# An antibody Fv against a Sutterellaceae cyclophilin-like protein

Target, a cyclophilin-like domain-containing protein from Sutterellaceae: MTDFIRFTAGGRTFKVELADTPAARAFRKVLPAKLPMLELNGNEKYFHFRDRTFPAAPAVHAKAGDVMLYQDDYVVIFYMTPENSPYTYTRIGRVTDTKDLIRALGSGNVDVSWE

Starting antibody Fv: VH: QVQLPESGPRLVKPSETLSLTCSVSGESITNPRLAWTWIRQHPGKGLEWIGNIYHNGDTNYSPSLKTRLTISIDTSKNQFYLRLNSATAADTAVYYCARGEVGGPKDDGGGITLDVWGQGTTVTVSS VL: DIVMTQSPLSLPVTPGEPASISCRSSQSVVDRNGFIFLDWYLQKPGQSPQLLIYLASMRGSGVPDRFSGSGSGTYFTLKISRVEAEDVGVYYCMQSQHFPITFGQGTKVEIK

Predicted complex (target, then binder):
């Protein structure tokens, strides 16, 4: 069975197909949440959970549309594929329709409501 | 767990260079989300930001120290450094290195949160 | 430079009572997207500073929920709902919206 979550930013809601990973299941359990997500490198918005961790199994490189776990305590939305990144991530999910994703997230820090 | 021990001489003579090393463990100094920061605290006084350095070598310096100050990074040793030339008694302080988490577009200010601190090292500038 | 002004500078407290510290900035520390780069740090006696609050209201790692931050624009408040003995030390606000990064003068909290 395919599980989904959603996030809303810039007045637009995006559907995220959850991966079949312990990280994805654990992340779903902390929702709903409003997260102040920080801009980095023109390709990601991230939030650093400082009081909890998620089951990490980094194995894949990120692509645009991915929702990933970095280390065991950062949730990351990649809206552009990171160029030549050495990092691997644990998959949480993938945005099903990336149309207008970049525009909705905007060029800076953004509050993202997850449900 | 991230640790940031400071090291260097505890006594520096006036007019000489104050040099400190921050050795980073538990985290790669090349993480682009981070700004590696020097802070000092004069005896009985508050905290003063000295400057920071990013993984790519870009720096921000306190204007009051800028003409004497060099912060540098060595990614192969996972260390960053403070050099303050022409030391005077006014440079006597506890010096801390700290990890800053960067948040915001480069067009805005720093957006830096100092979430891990070293234990500090006291440097005395005296003859 | 942004001047950060704390009040009070000295705060004697009784355990179990609430405490409140204010911090005022000489200019706005809010970015163009509404993010507030105003942090609070605690330096316990003989220790390095430690992060308490970031982005005006987010608690740092391991920080008890009796600590809360609020404010906007140029006026910010740190509250301790019920002071405990281990909360003694010097509290600093810090802005990082504008270089140079600047701290308040500190507020010394001590048991009276």
């Amino acid at each position: 069975m395919t599980d989904f979550i959603r996030f809303t930013a810039g007045g637009r809601t995006f559907k995220v197909e959850l991966a079949d990973t312990p990280a994805a299941r654990a992340f779903r359990k902390v929702l709903p949440a409003k997260l102040p997500m920080l801009e980095l490198n023109g390709n990601e918005k991230y939030f650093h959970f400082r009081d909890r961790t998620f089951p990490a199994a980094p194995a894949v490189h990120a692509k645009a549309g991915d929702v990933m776990l970095y280390q065991d305590d950062y949730v990351v939305i990649f809206y552009m594929t990171p160029e030549n990144s050495p990092y691997t991530y644990t998959r949480i999910g993938r945005v099903t329709d990336t149309k207008d994703l970049i525009r909705a997230l905007g060029s800076g820090n953004v509050d993202v409501s997850w449900e | 767990q991230v640790q940031l021990p400071e090291s260097g001489p505890r006594l520096v003579k006036p007019s000489e260079t104050l040099s400190l090393t921050c050795s980073v463990s538990g985290e790669s100094i090349t993480n682009p989300r981070l700004a590696w920061t020097w802070i000092r605290q004069h005896p009985g006084k508050g905290l003063e930001w000295i400057g920071n350095i990013y993984h790519n070598g870009d720096t921000n310096y306190s204007p009051s120290l800028k003409t004497r100050l060099t912060i540098s990074i060595d990614t192969s040793k996972n260390q960053f450094y403070l050099r303050l030339n022409s030391a005077t008694a006014a440079d006597t302080a506890v010096y801390y290195c700290a990890r800053g988490e960067v948040g915001g577009p480069k067009d805005d200010g720093g957006g830096i949160t100092l979430d891990v601190w070293g234990q500090g090292t006291t440097v005395t500038v005296s003859s | 430079d942004i001047v950060m002004t704390q009040s009070p500078l000295s705060l004697p407290v009784t355990p179990g009572e609430p405490a409140s510290i204010s911090c005022r900035s000489s200019q706005s520390v809010v970015d163009r997207n509404g993010f507030i780069f105003l942090d609070w740090y605690l330096q316990k006696p003989g220790q390095s500073p430690q992060l308490l609050i970031y982005l005006a209201s987010m608690r740092g790692s391991g920080v008890p929920d009796r600590f809360s931050g609020s404010g906007s624009g140029t006026y910010f408040t740190l509250k301790i709902s019920r002071v405990e003995a281990e909360d003694v030390g010097v509290y600093y606000c810090m802005q990082s919206q504008h270089f140079p990064i600047t701290f308040g003068q500190g507020t010394k909290v001590e048991i009276k």

Residues are numbered sequentially along each chain shown, not by an antibody convention. The site lay mostly on the target's strands, which presented nonpolar Pro36, Leu38 and Leu40, acidic Glu39 and Glu44, and the rings of Tyr46, Phe47, His48, Tyr70 and Tyr74. Loops added Arg50, Asp51, Tyr87 and the stretch from Ser107 to Asn109. The antibody's CDR-H1 faced the tyrosines, CDR-H3 reached from Arg50 to Gly108, and the light chain lay against Pro36, Arg50 and Asn109.

All structures and outcomes here were computed rather than measured, and real binding may differ. Each variant was compared with the baseline, the best design up to that point.

## 1. Heavy-chain G103S / light-chain F35W

Heavy-chain G103S with light-chain F35W gave a large predicted loss. In the baseline, Phe35 of CDR-L1 rested against target Pro36, Leu38, Asn109, Val110 and Asp111, while Gly103 of CDR-H3 grazed target Leu38 and Asn109. The variant could not be placed reliably, so its contacts were unknown. Both edits added bulk over the same patch and may have crowded it, but neither could be blamed alone. The starting design remained the baseline.

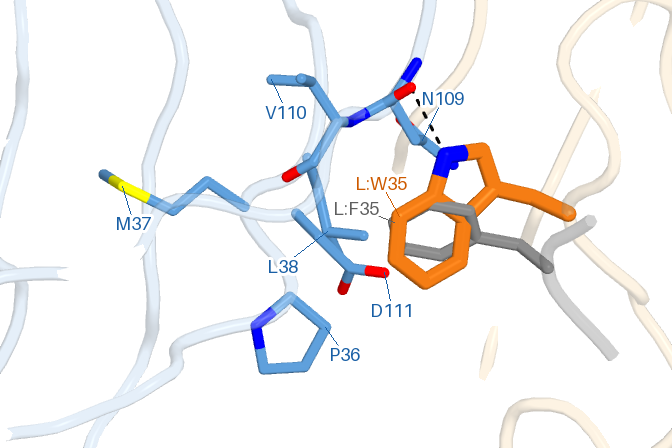
Light-chain F35W near target Pro36, Leu38 and Asn109, with the old side chain gray, the new one orange and target residues blue. Throughout, dashed lines are the polar contacts of just the one model drawn; only those that persist from model to model count as bonds in the text.

## 2. Heavy-chain G104L / light-chain Y54A

Pairing heavy-chain G104L with light-chain Y54A produced a large predicted loss. Gly104 in CDR-H3 had lightly touched target Glu39 and Asn109, and framework Tyr54 had leaned on target Arg50. No dependable complex emerged after the edits. Leucine may have restricted the loop, or alanine may have left the arginine without a useful aromatic neighbor. Both edits were dropped.

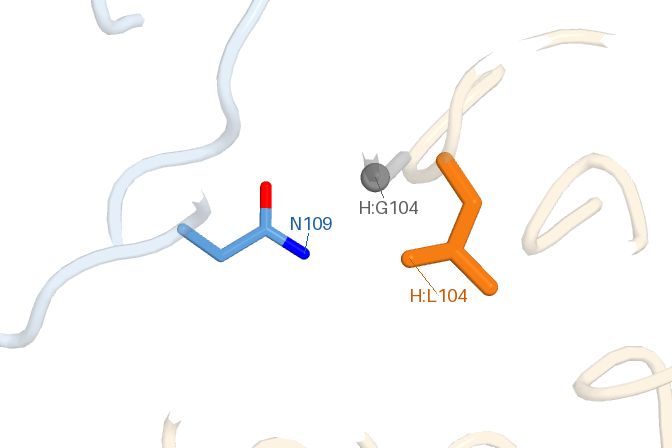
Heavy-chain G104L beside target Asn109.

## 3. Heavy-chain P32T / light-chain F35G

Heavy-chain P32T and light-chain F35G together led to a large predicted loss and were discarded. Pro32 in CDR-H1 had lain against target Tyr87, and Phe35 had covered the patch around target Pro36 and Leu38. The variant's position on the target was uncertain. Each edit removed a ring and gave the backbone more freedom, so poorer packing and looser loops were both plausible causes.

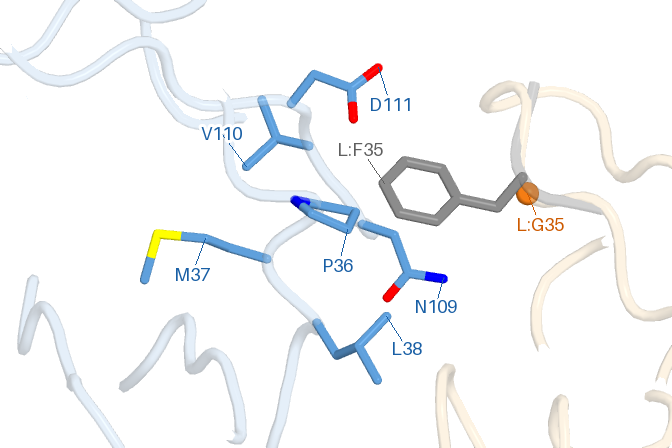
Light-chain F35G, overlaid on the baseline pose, with target Pro36, Leu38 and Val110.

## 4. Heavy-chain R33Y

Heavy-chain R33Y brought a predicted gain. Arg33 in CDR-H1 had sat among target Leu40, Tyr46, Tyr70 and Tyr74 and formed a salt bridge with Glu44. Tyrosine kept those neighbors, and both packed against Glu44 and hydrogen-bonded to it. Nearby, heavy-chain Pro32 gained contact with target Tyr70, and heavy-chain His55 a hydrogen bond to target Tyr87.

This largely aromatic pocket probably suited a ring better than a flexible, charged side chain, while the hydroxyl still gave the glutamate a partner. R33Y entered the baseline.

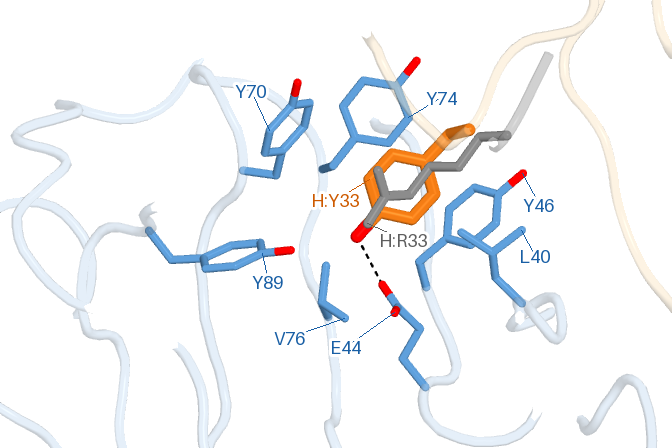
Heavy-chain R33Y among target Leu40, Glu44, Tyr46, Tyr70 and Tyr74.

## 5. Heavy-chain E101D

Heavy-chain E101D yielded a predicted gain and was carried forward. Glu101 in CDR-H3 had packed against and hydrogen-bonded to target Tyr46 and His48, with a salt bridge to Arg50. Aspartate kept the packing, the His48 bond and the salt bridge, but bonded to target Tyr74 in place of Tyr46. A hydrogen bond between heavy-chain Glu27 and target Gln71 disappeared. Being one methylene shorter, aspartate may have held the same charge in a better position, with less flexibility to give up.

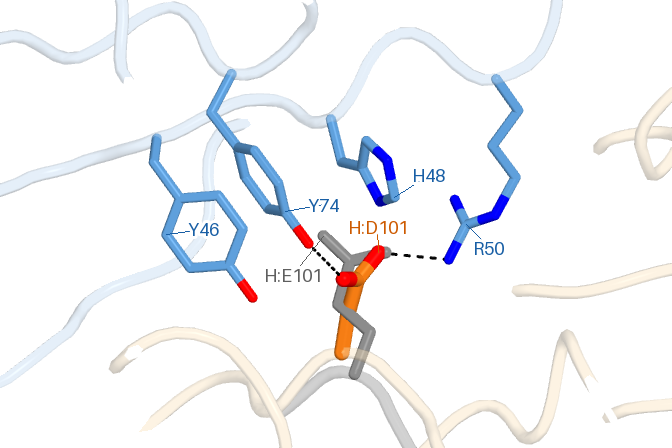
Heavy-chain E101D with target Tyr46, His48, Arg50 and Tyr74.

## 6. Heavy-chain L34A / light-chain D31E

For heavy-chain L34A with light-chain D31E, the result was a predicted gain. Leu34 in CDR-H1 had only brushed target Tyr74, and alanine made no persistent contact. In CDR-L1, the hydrogen bond from Asp31 to target Asn109 gave way to a glancing touch by glutamate. Heavy-chain Asp101 also stopped packing against target Tyr46. These diminished contacts did not explain the gain, and neither edit was tried alone. Both joined the baseline.

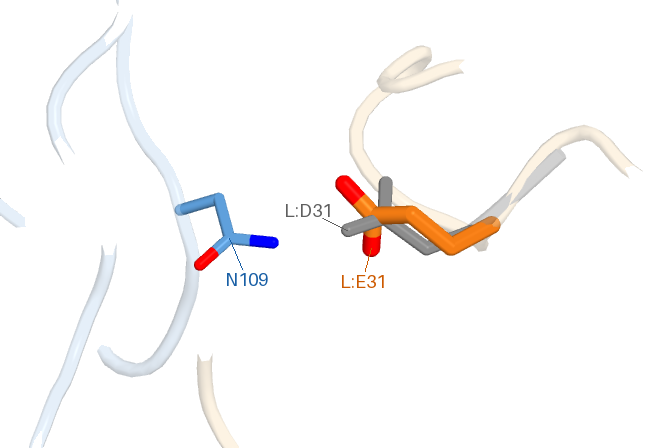
Light-chain D31E beside target Asn109.

## 7. Light-chain R32D

Light-chain R32D left the prediction essentially unchanged. Neither arginine nor aspartate at this CDR-L1 position engaged the target consistently, although neighboring Glu31 gained a hydrogen bond to target Asn109. The charge reversal was probably tolerated because the side chain had no firm partner. It was not kept.

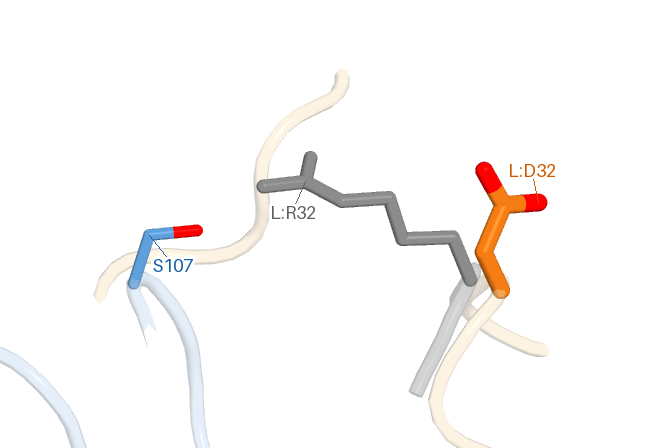
Light-chain R32D with target Ser107.

## 8. Heavy-chain D101N/G103V

Heavy-chain D101N/G103V caused a large predicted loss. Asp101 had linked target His48, Tyr74 and Arg50, while Gly103 skimmed target Leu38, Glu39, Tyr46 and Asn109. The new complex was too uncertain to read contacts from. Asparagine can hydrogen-bond but cannot form a salt bridge, and branched valine needs more room than glycine. Either change could have been responsible, and the baseline stood.

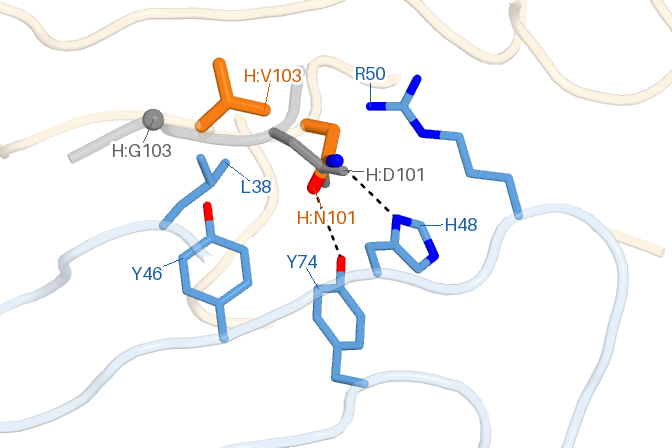
Heavy-chain D101N/G103V with target Leu38, Tyr46, His48, Arg50 and Tyr74.

## 9. Heavy-chain G104A

Heavy-chain G104A was neutral in the prediction and was not adopted. Gly104 had shared a backbone-to-backbone hydrogen bond with target Glu39, whereas alanine had no lasting contact. Elsewhere, the backbone of light-chain Gly62 gained a bond to target Asp51. The Glu39 bond was apparently either dispensable or compensated for.

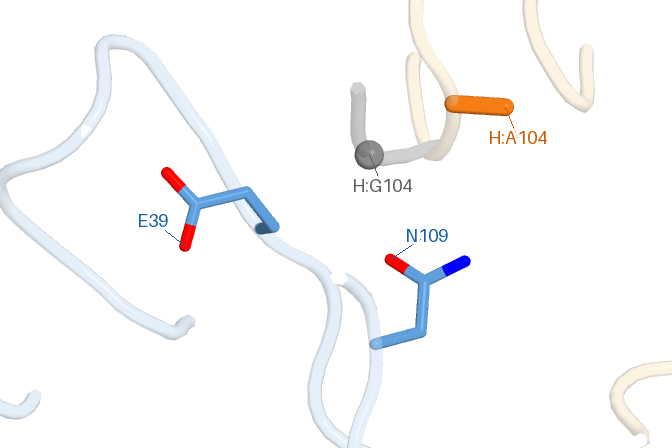
Heavy-chain G104A near target Glu39 and Asn109.

## 10. Heavy-chain D101L

With heavy-chain D101L came a large predicted loss. Leucine still lay against target His48, but lacked aspartate's hydrogen bonds to His48 and Tyr74 and its salt bridge with Arg50. Heavy-chain Gly104 also lost its bond to target Glu39, and light-chain Met58 its packing against target Phe47. New hydrogen bonds, from the heavy-chain Gly103 backbone to target Asn109 and from light-chain Arg32 to target Ser107, did not make up the difference.

This single edit suggested that position 101 needed polar chemistry, most likely the carboxylate, and that packing was no substitute. Aspartate stayed.

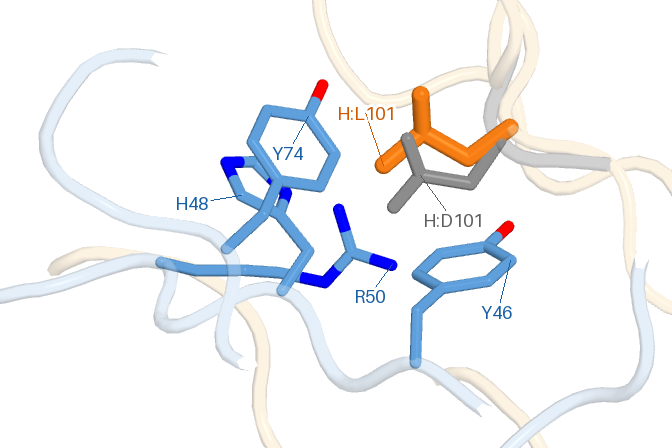
Heavy-chain D101L with target Tyr46, His48, Arg50 and Tyr74.

## 11. Light-chain F37W

Light-chain F37W made no appreciable predicted difference. Phe37 in CDR-L1 had scarcely reached target Leu38 and Asn109, and the larger tryptophan settled against Leu38. Light-chain Glu31 gained packing and a hydrogen bond with target Asn109, but heavy-chain Gly104 lost its bond to target Glu39. These changes may have offset one another, and phenylalanine was retained.

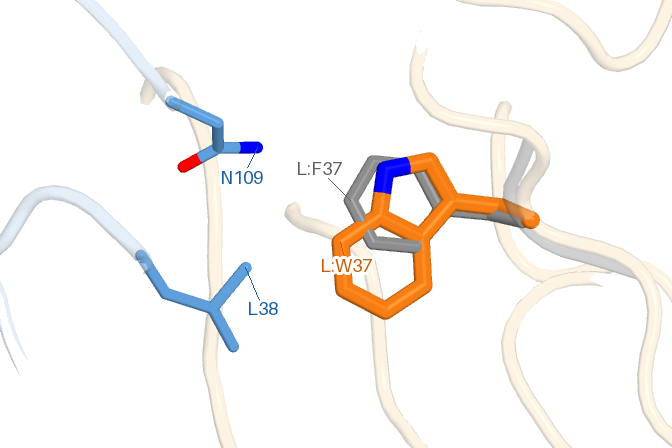
Light-chain F37W beside target Leu38 and Asn109.

## 12. Heavy-chain D115S

Heavy-chain D115S resulted in a large predicted loss and was rejected. Asp115 in CDR-H3 had lain against target Arg50 in a salt bridge, while serine made only marginal contact. Heavy-chain Asp101 lost its bond to target Tyr74, and light-chain Met58 its contact with target Phe47, although light-chain Asn33 gained a bond to the target Ser107 backbone. Arg50 seemed to favor having both aspartates nearby, and the bridge from Asp115 may have steadied the surrounding interface.

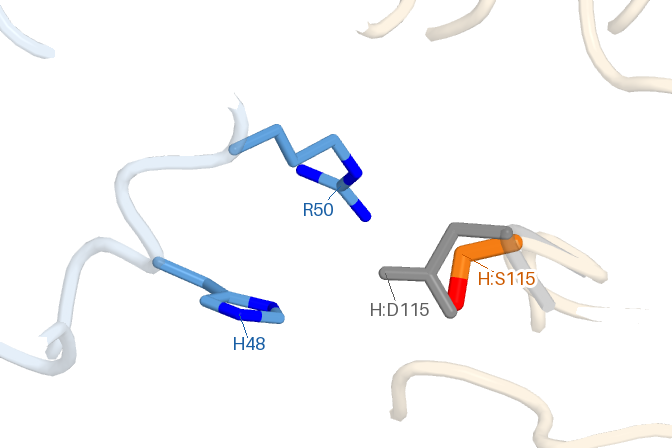
Heavy-chain D115S with target His48 and Arg50.

## 13. Heavy-chain V102K

After heavy-chain V102K, the prediction held level. Val102 in CDR-H3 had hydrogen-bonded to target Tyr46 through its backbone. Lysine preserved that bond and added packing against target Leu40. A main-chain interaction can survive a change of side chain, which probably explained the tolerance. The baseline kept valine.

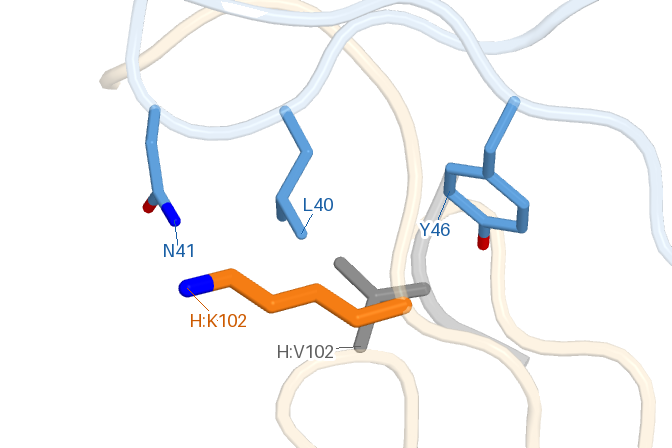
Heavy-chain V102K near target Leu40, Asn41 and Tyr46.

## 14. Light-chain N33Y

Light-chain N33Y showed neither a predicted gain nor a loss. Asn33 in CDR-L1 had hydrogen-bonded to the backbone of target Asn109, whereas tyrosine bonded to Ser107 and rested on Gly108. Light-chain Ser61 and the Gly62 backbone also gained bonds to target Asp51. The target loop appeared to accept either arrangement, and the edit was not carried forward.

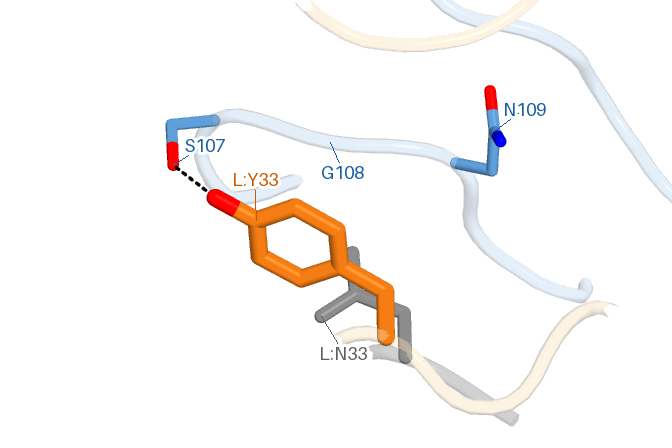
Light-chain N33Y with target Ser107, Gly108 and Asn109.

## The final design

The best design was variant 6, carrying heavy-chain R33Y/L34A/E101D and light-chain D31E. It showed a large predicted gain over the start, and its interface was modelled with confidence.

Final sequence: VH: QVQLPESGPRLVKPSETLSLTCSVSGESITNPYAAWTWIRQHPGKGLEWIGNIYHNGDTNYSPSLKTRLTISIDTSKNQFYLRLNSATAADTAVYYCARGDVGGPKDDGGGITLDVWGQGTTVTVSS VL: DIVMTQSPLSLPVTPGEPASISCRSSQSVVERNGFIFLDWYLQKPGQSPQLLIYLASMRGSGVPDRFSGSGSGTYFTLKISRVEAEDVGVYYCMQSQHFPITFGQGTKVEIK

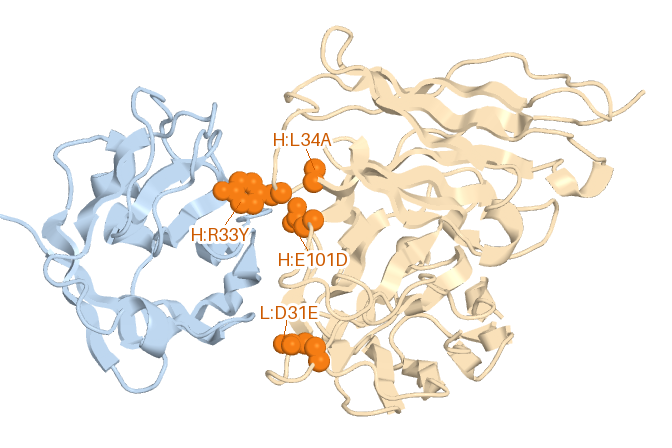
The whole final complex, with the target pale blue, the binder pale orange and side chains that differ from the start as orange spheres.

## What this target wants from a binder

The predictions favored acidic side chains at heavy-chain 101 and 115, both paired with target Arg50. At 101, aspartate was preferred to glutamate and also bonded to target His48 and Tyr74. At heavy-chain 33, they favored tyrosine over arginine, with its ring among the target's tyrosines and its hydroxyl available to Glu44. Heavy-chain Ala34 and light-chain Glu31 were favored as a pair, for no evident reason.

Light-chain Phe35 over target Pro36 and Leu38 appeared worth preserving, as did light-chain Tyr54, heavy-chain Pro32 and Gly103, and a small residue at heavy-chain 104, although the predicted losses there all came from paired edits. Larger side chains at heavy-chain 102 and light-chain 33 and 37 added packing without predicted benefit. The clearest thing to avoid was replacing either aspartate facing target Arg50 with an uncharged residue.